User: A helix-borne glutamate of bacterial ribosomal protein uL18 faces a cluster of nanobody side chains. How does this interface respond to substitutions?

Target: MAQNVRKRRWLRRKKKTAKKLRASERTRLVVYRSSKHMYAQLVDSASGRTITSLSTRSPSIRAGLKSTKDVTAARRVGEAIAQLALERDIREVDFNRNGFVFTGRVQAVADGAREGGLRF

Starting nanobody: QVQLQESGGGLVQAGGSLKLSCTASGLLSSFKRVGWFRQIARKKREFVASISSSVGLTNYLDSVKGRFIISRDDAKNTLYLQMNSLKPEDTAVYYCAAQEEPRAFRRADEIDYWGQGTQVTVSS

A model of the two together, with the target as the first chain:
Amino acid sequence: MAQNVRKRRWLRRKKKTAKKLRASERTRLVVYRSSKHMYAQLVDSASGRTITSLSTRSPSIRAGLKSTKDVTAARRVGEAIAQLALERDIREVDFNRNGFVFTGRVQAVADGAREGGLRF
Amino acid sequence: QVQLQESGGGLVQAGGSLKLSCTASGLLSSFKRVGWFRQIARKKREFVASISSSVGLTNYLDSVKGRFIISRDDAKNTLYLQMNSLKPEDTAVYYCAAQEEPRAFRRADEIDYWGQGTQVTVSS
Repeated sequence: MAQNVRKRRWLRRKKKTAKKLRASERTRLVVYRSSKHMYAQLVDSASGRTITSLSTRSPSIRAGLKSTKDVTAARRVGEAIAQLALERDIREVDFNRNGFVFTGRVQAVADGAREGGLRF
Repeated sequence: QVQLQESGGGLVQAGGSLKLSCTASGLLSSFKRVGWFRQIARKKREFVASISSSVGLTNYLDSVKGRFIISRDDAKNTLYLQMNSLKPEDTAVYYCAAQEEPRAFRRADEIDYWGQGTQVTVSS
């Protein structure tokens, strides 16, 4: 019952964030946070389609980590998605925190993405 | 100016192993990303592996995944490439590579510094 209220609030924040970003022509960097994993994807603004995605489920991101739900893992996700973006000549993105509060793991993804060469 | 120096190349039979080393005149940890390229005779340099300084994120060429392991030892200021299960097609000159600014590491023209190269020859 409490999880349904939290999910509905999260869905409202997610819809609000997506509405703000629809006017942008930049590729969107969208994050999703679950209890065990952190996800990131690049989304083409014109089509709304996912260009590429990755997460802490990937063996290459998990290698040598003790946890997939800490800020170190999230920082790796940010660096990794930045490398995929740069390979596609994408340097500037709109960061979409996807209704999540910009702290902890969400902030770590952003920090890793900036460190990896993305601008936002 | 930054200087990178590879060592550990040589002749090895197919299925064998070899460990390459790279040292720098400055701290390797000061680069955003360091890694290895290789040049098969008369071809352009191709990406092999990289590792980031921030969180140690590794990337590999698909054909070497599971066989090659990139690592670094900050105390020795040394980058390594452990090459296992070597195949004749791995025969190449291997180059240490480094980037100061984060760019697409997989592209040779985005690399800031190169070593002199070390020959690896895998006989069948």

Expert: That is the target's Glu79, which initially meets the nanobody's Arg33, Ser52, Ser54, Val55 and Leu57. CDR3 reaches the target's Gln83, Leu86, Glu87, Asp89, Gly116 and Gly117. Numbering is sequential along each chain, not by an antibody scheme, and substitutions are always in the nanobody. All structures and outcomes here are computed, not measured.

User: What does Val55Ala do in CDR2?

Expert: Predicted affinity is essentially unchanged. Alanine loses valine's packing against the target's Arg75 but still touches Arg76 and Glu79, with backbone hydrogen bonds to both. Valine's extra bulk seems dispensable. The start remains the running best.

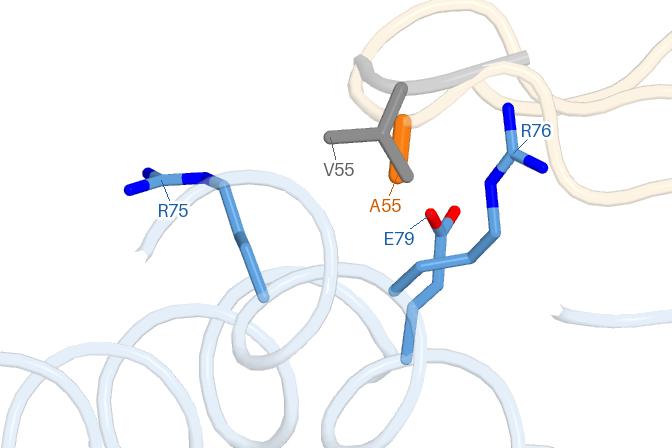
Val55Ala beside Arg75, Arg76 and Glu79, with the old side chain gray, the new one orange and target residues blue. Each close-up shows one of several predicted models, with close polar atoms joined by dashes; some don't hold up in repeat predictions, and the text doesn't count them.

User: And Arg33Gln + Val55Asp?

Expert: This variant is predicted to bind far more weakly, with no reliable pose. It removes CDR1's salt bridge to the target's Glu79 and puts a negative charge near that glutamate. Either could be responsible.

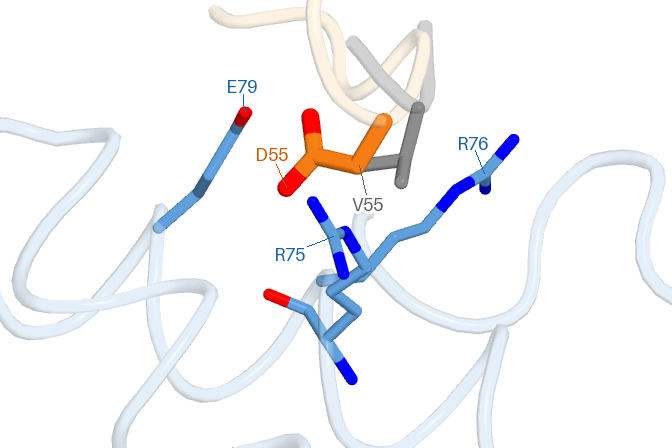
Val55Asp laid onto the earlier pose, near Arg75, Arg76 and Glu79.

User: What about Pro102Val in CDR3?

Expert: Predicted affinity decreases, and the pose becomes uncertain. Proline rests against the target's Gly116 and Gly117; its rigid ring may fit that spot or steady the loop.

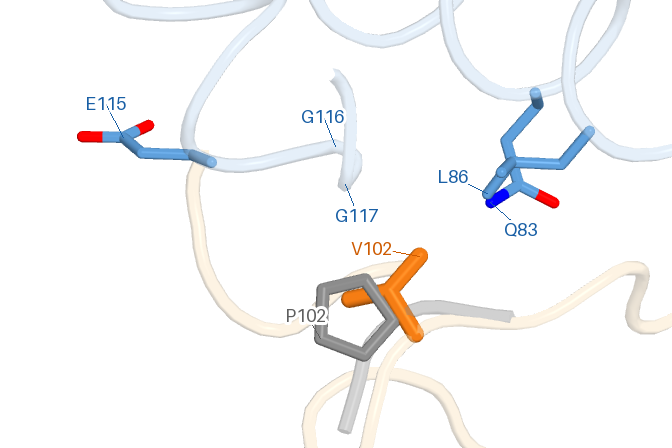
Pro102Val with Gln83, Leu86, Glu115, Gly116 and Gly117.

User: How does Val55Thr + Phe105Leu fare?

Expert: It is predicted to bind more tightly and becomes the running best. Threonine keeps valine's contacts and adds a hydrogen bond to the target's Glu79, as a hydroxyl can. In CDR3, Phe105 only grazed Gln83, whereas Leu105 makes a backbone hydrogen bond to Glu87. The nanobody's Arg106 trades its Glu87 salt bridge for a backbone bond. Neither substitution can be credited alone.

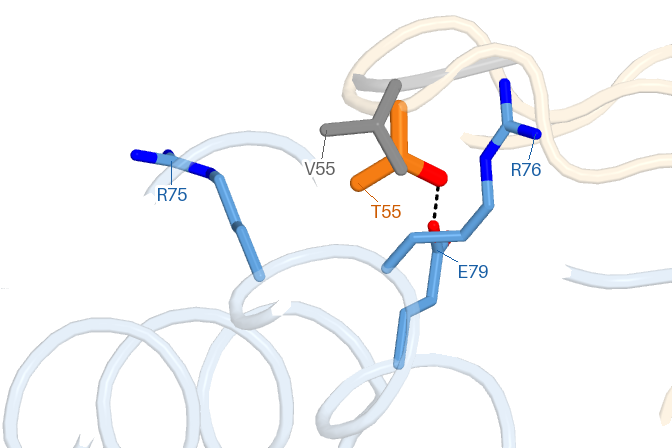
Val55Thr against Arg75, Arg76 and Glu79.

User: The next step is Leu105Phe + Ile111Tyr.

Expert: Predicted affinity increases, and both are carried forward. The restored phenylalanine keeps the backbone bond and now packs against the target's Gln83 and Glu87. The nanobody's Ser54 gains a hydrogen bond to Arg75, and Thr55 a backbone bond to Glu79. Neither residue at CDR3 position 111 steadily touches the target, so any contribution there is presumably indirect.

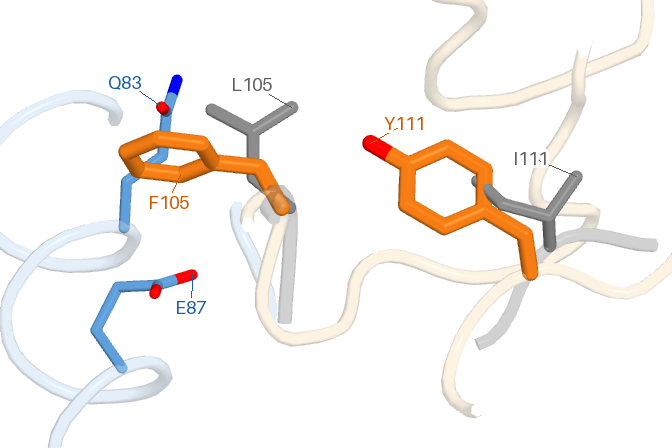
Leu105Phe + Ile111Tyr, shown with Gln83 and Glu87.

User: What happens with Arg106Leu + Arg107Ile?

Expert: Predicted affinity decreases sharply, and no dependable pose emerges. Arg106 lay against the target's Glu87, while Arg107 formed a salt bridge with Asp89. Hydrophobic replacements probably suit this acidic patch poorly.

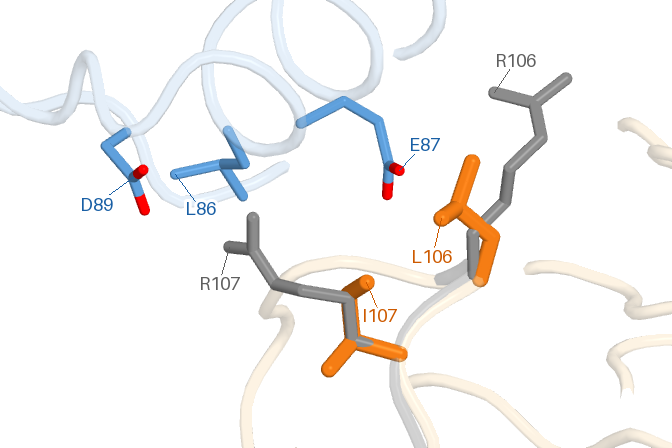
Arg106Leu + Arg107Ile laid onto the earlier pose, by Leu86, Glu87 and Asp89.

User: And Thr55Ile + Leu57Ile, both in CDR2?

Expert: The pair is predicted to bind more weakly. Ile55 preserves threonine's packing but loses its hydrogen bonds to the target's Arg76 and Glu79. Ile57 still touches Glu79 and Ala80, but no longer Arg76. Both losses may contribute.

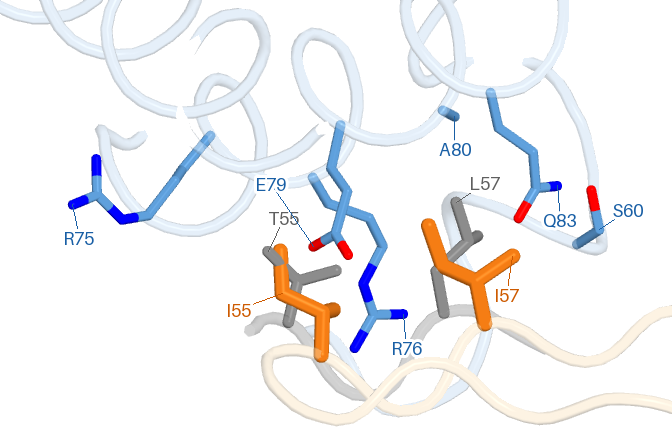
Thr55Ile + Leu57Ile among Ser60, Arg75, Arg76, Glu79, Ala80 and Gln83.

User: What about Ser52Val + Leu57Phe?

Expert: Predicted affinity decreases greatly. Without serine's hydroxyl, CDR2 position 52 loses its hydrogen bond and only brushes the target's Glu79. Phe57 leaves Glu79 and Ala80, packing instead against Arg75 and Arg76. New CDR3 contacts apparently cannot compensate.

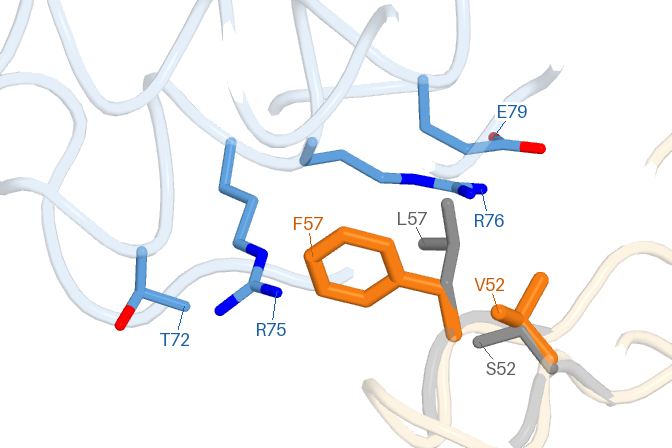
Ser52Val + Leu57Phe, with the old binder laid onto the new pose, near Thr72, Arg75, Arg76 and Glu79.

User: What does Arg106Asn do alone?

Expert: It is predicted to bind much more weakly. Arginine packed against the target's Glu87 and made a backbone bond to it; asparagine hardly reaches it. Some CDR2 hydrogen bonds vanish too. Arginine's length, charge or both seem to matter.

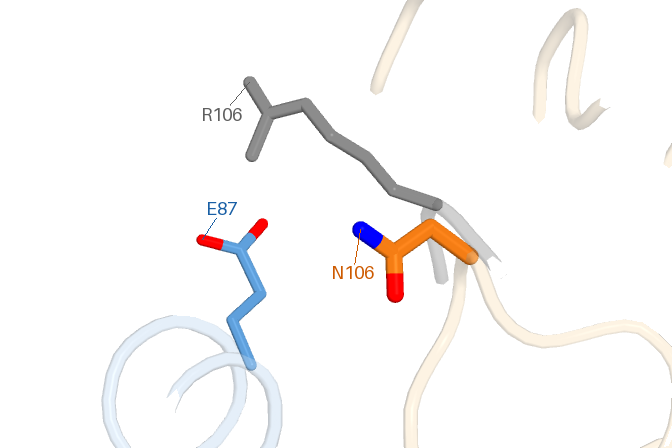
Arg106Asn beside Glu87.

User: And Ser52Leu + Arg106Leu?

Expert: Predicted affinity decreases steeply, leaving no trustworthy pose. The pair removes the hydroxyl bonded to the target's Glu79 and the arginine against Glu87. Given the previous step, losing the arginine might be enough.

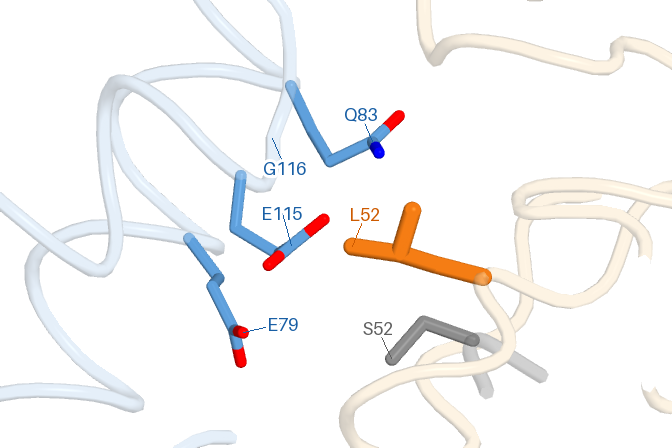
Ser52Leu with Glu79, Gln83, Glu115 and Gly116.

User: How about Ser52Asp + Phe105Val?

Expert: Much weaker binding is predicted, with the pose unresolved. Aspartate may repel the target's Glu79, and valine may be too small to cover Gln83 and Glu87 as phenylalanine did. This step cannot separate the two.

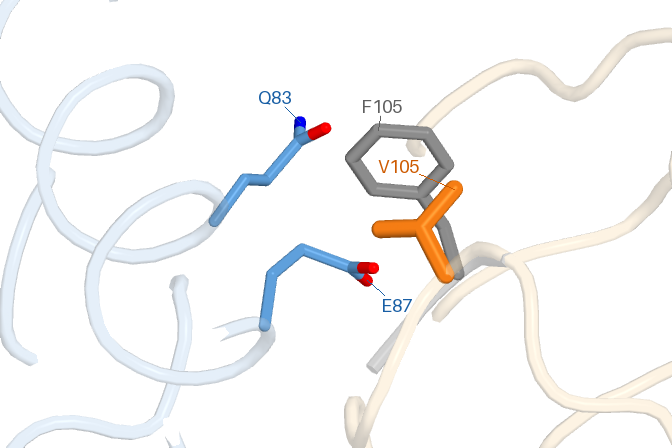
Phe105Val laid onto the earlier pose, next to Gln83 and Glu87.

User: What comes of Thr55Tyr + Gln99Thr?

Expert: The variant is predicted to bind far more weakly and has no convincing pose. Tyrosine may be too bulky for threonine's place against the target's Arg75, Arg76 and Glu79. Gln99 had no steady target contact, but changing it could reshape CDR3.

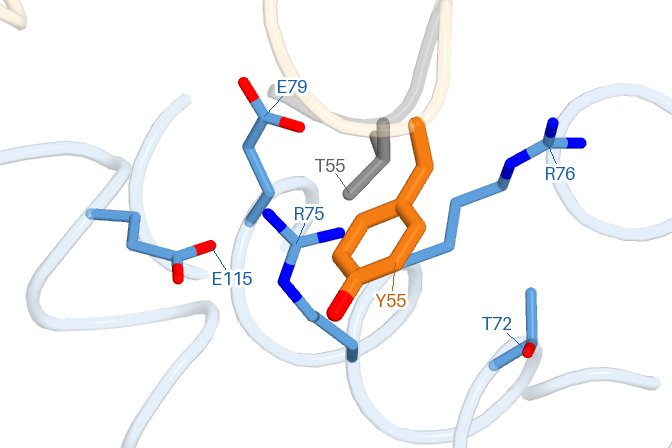
Thr55Tyr laid onto the earlier pose, with Thr72, Arg75, Arg76, Glu79 and Glu115.

User: And Asn59Ser + Ala104Met?

Expert: There is a large decrease in predicted affinity. In CDR2, position 59 switches its hydrogen bond from the target's Gln83 to Glu87. In CDR3, alanine touched Glu87, whereas methionine reaches Asp89 and Arg91. Ser54 and Thr55 lose their contacts with Arg75, suggesting that the nanobody shifts.

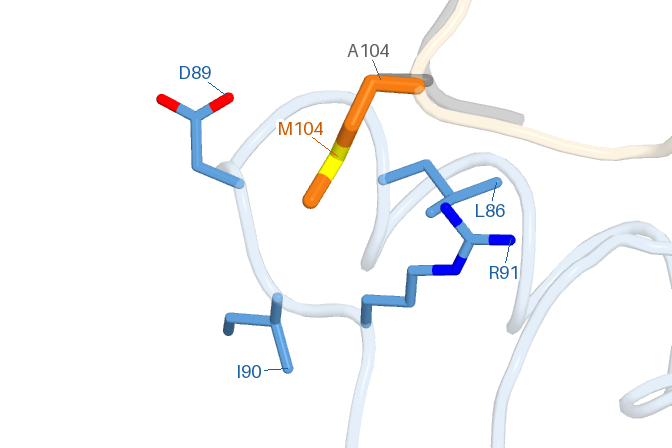
Ala104Met, with the old binder laid onto the new pose, near Leu86, Asp89, Ile90 and Arg91.

User: What about Asn59Arg + Pro102Tyr?

Expert: This design is predicted to bind more weakly. Arg59 keeps the hydrogen bond to the target's Gln83. Tyr102 bonds to Glu79 and touches Glu115 and Gly116, but leaves Gly117. The contacts offer no clear explanation, though losing proline may matter, as with valine.

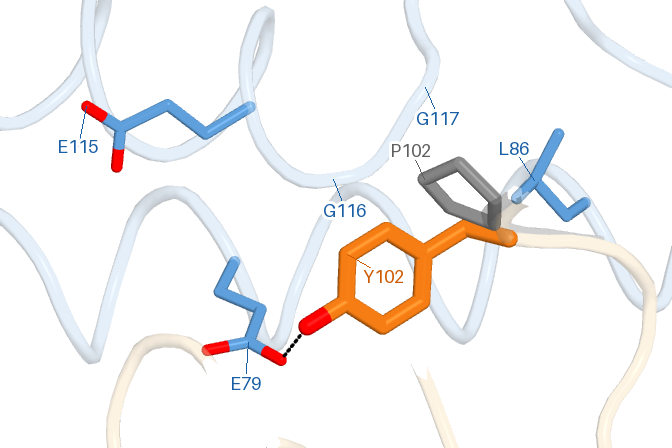
Pro102Tyr with Glu79, Leu86, Glu115, Gly116 and Gly117.

User: And Ser52Thr?

Expert: Predicted affinity increases, making this the running best. Threonine keeps serine's hydrogen bond to the target's Glu79 and also packs against it, plausibly through the added methyl group. The nanobody's Arg107 gains a bond to the Glu87 backbone, while Arg33 stops packing against Gln83.

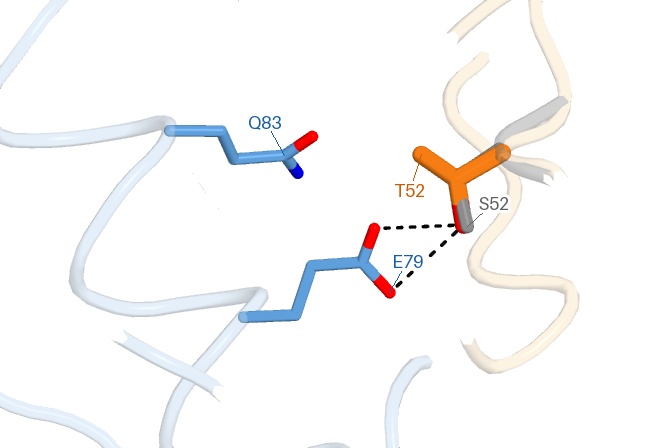
Ser52Thr beside Glu79 and Gln83.

User: Which design is best overall?

Expert: The one carrying Ser52Thr + Val55Thr + Ile111Tyr. It is predicted to bind far more tightly than the start, with a confidently modelled interface.

Final nanobody: QVQLQESGGGLVQAGGSLKLSCTASGLLSSFKRVGWFRQIARKKREFVASITSSTGLTNYLDSVKGRFIISRDDAKNTLYLQMNSLKPEDTAVYYCAAQEEPRAFRRADEYDYWGQGTQVTVSS

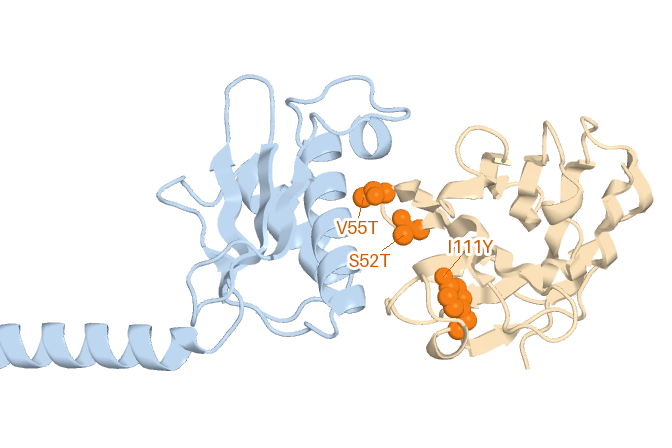
The final complex, target pale blue and nanobody pale orange, with side chains that differ from the start as orange spheres.

User: What does this target want from a binder?

Expert: The predictions favor small hydroxyl-bearing residues around the target's Glu79, with threonine at nanobody positions 52 and 55 providing both hydrogen bonds and packing. Beside them, Leu57 covers the helix and Asn59 bonds to Gln83. In CDR3, they favor proline at 102 against the target's glycines, alanine at 104, phenylalanine at 105 over Gln83 and Glu87, and arginines at 106 and 107 facing Glu87 and Asp89.

They disfavor replacing Pro102 or Arg106, each costly in a single substitution. Evidence from paired substitutions also cautions against acidic or bulky side chains at 52 and 55, and against purely hydrophobic ones in place of those hydroxyls or the arginines.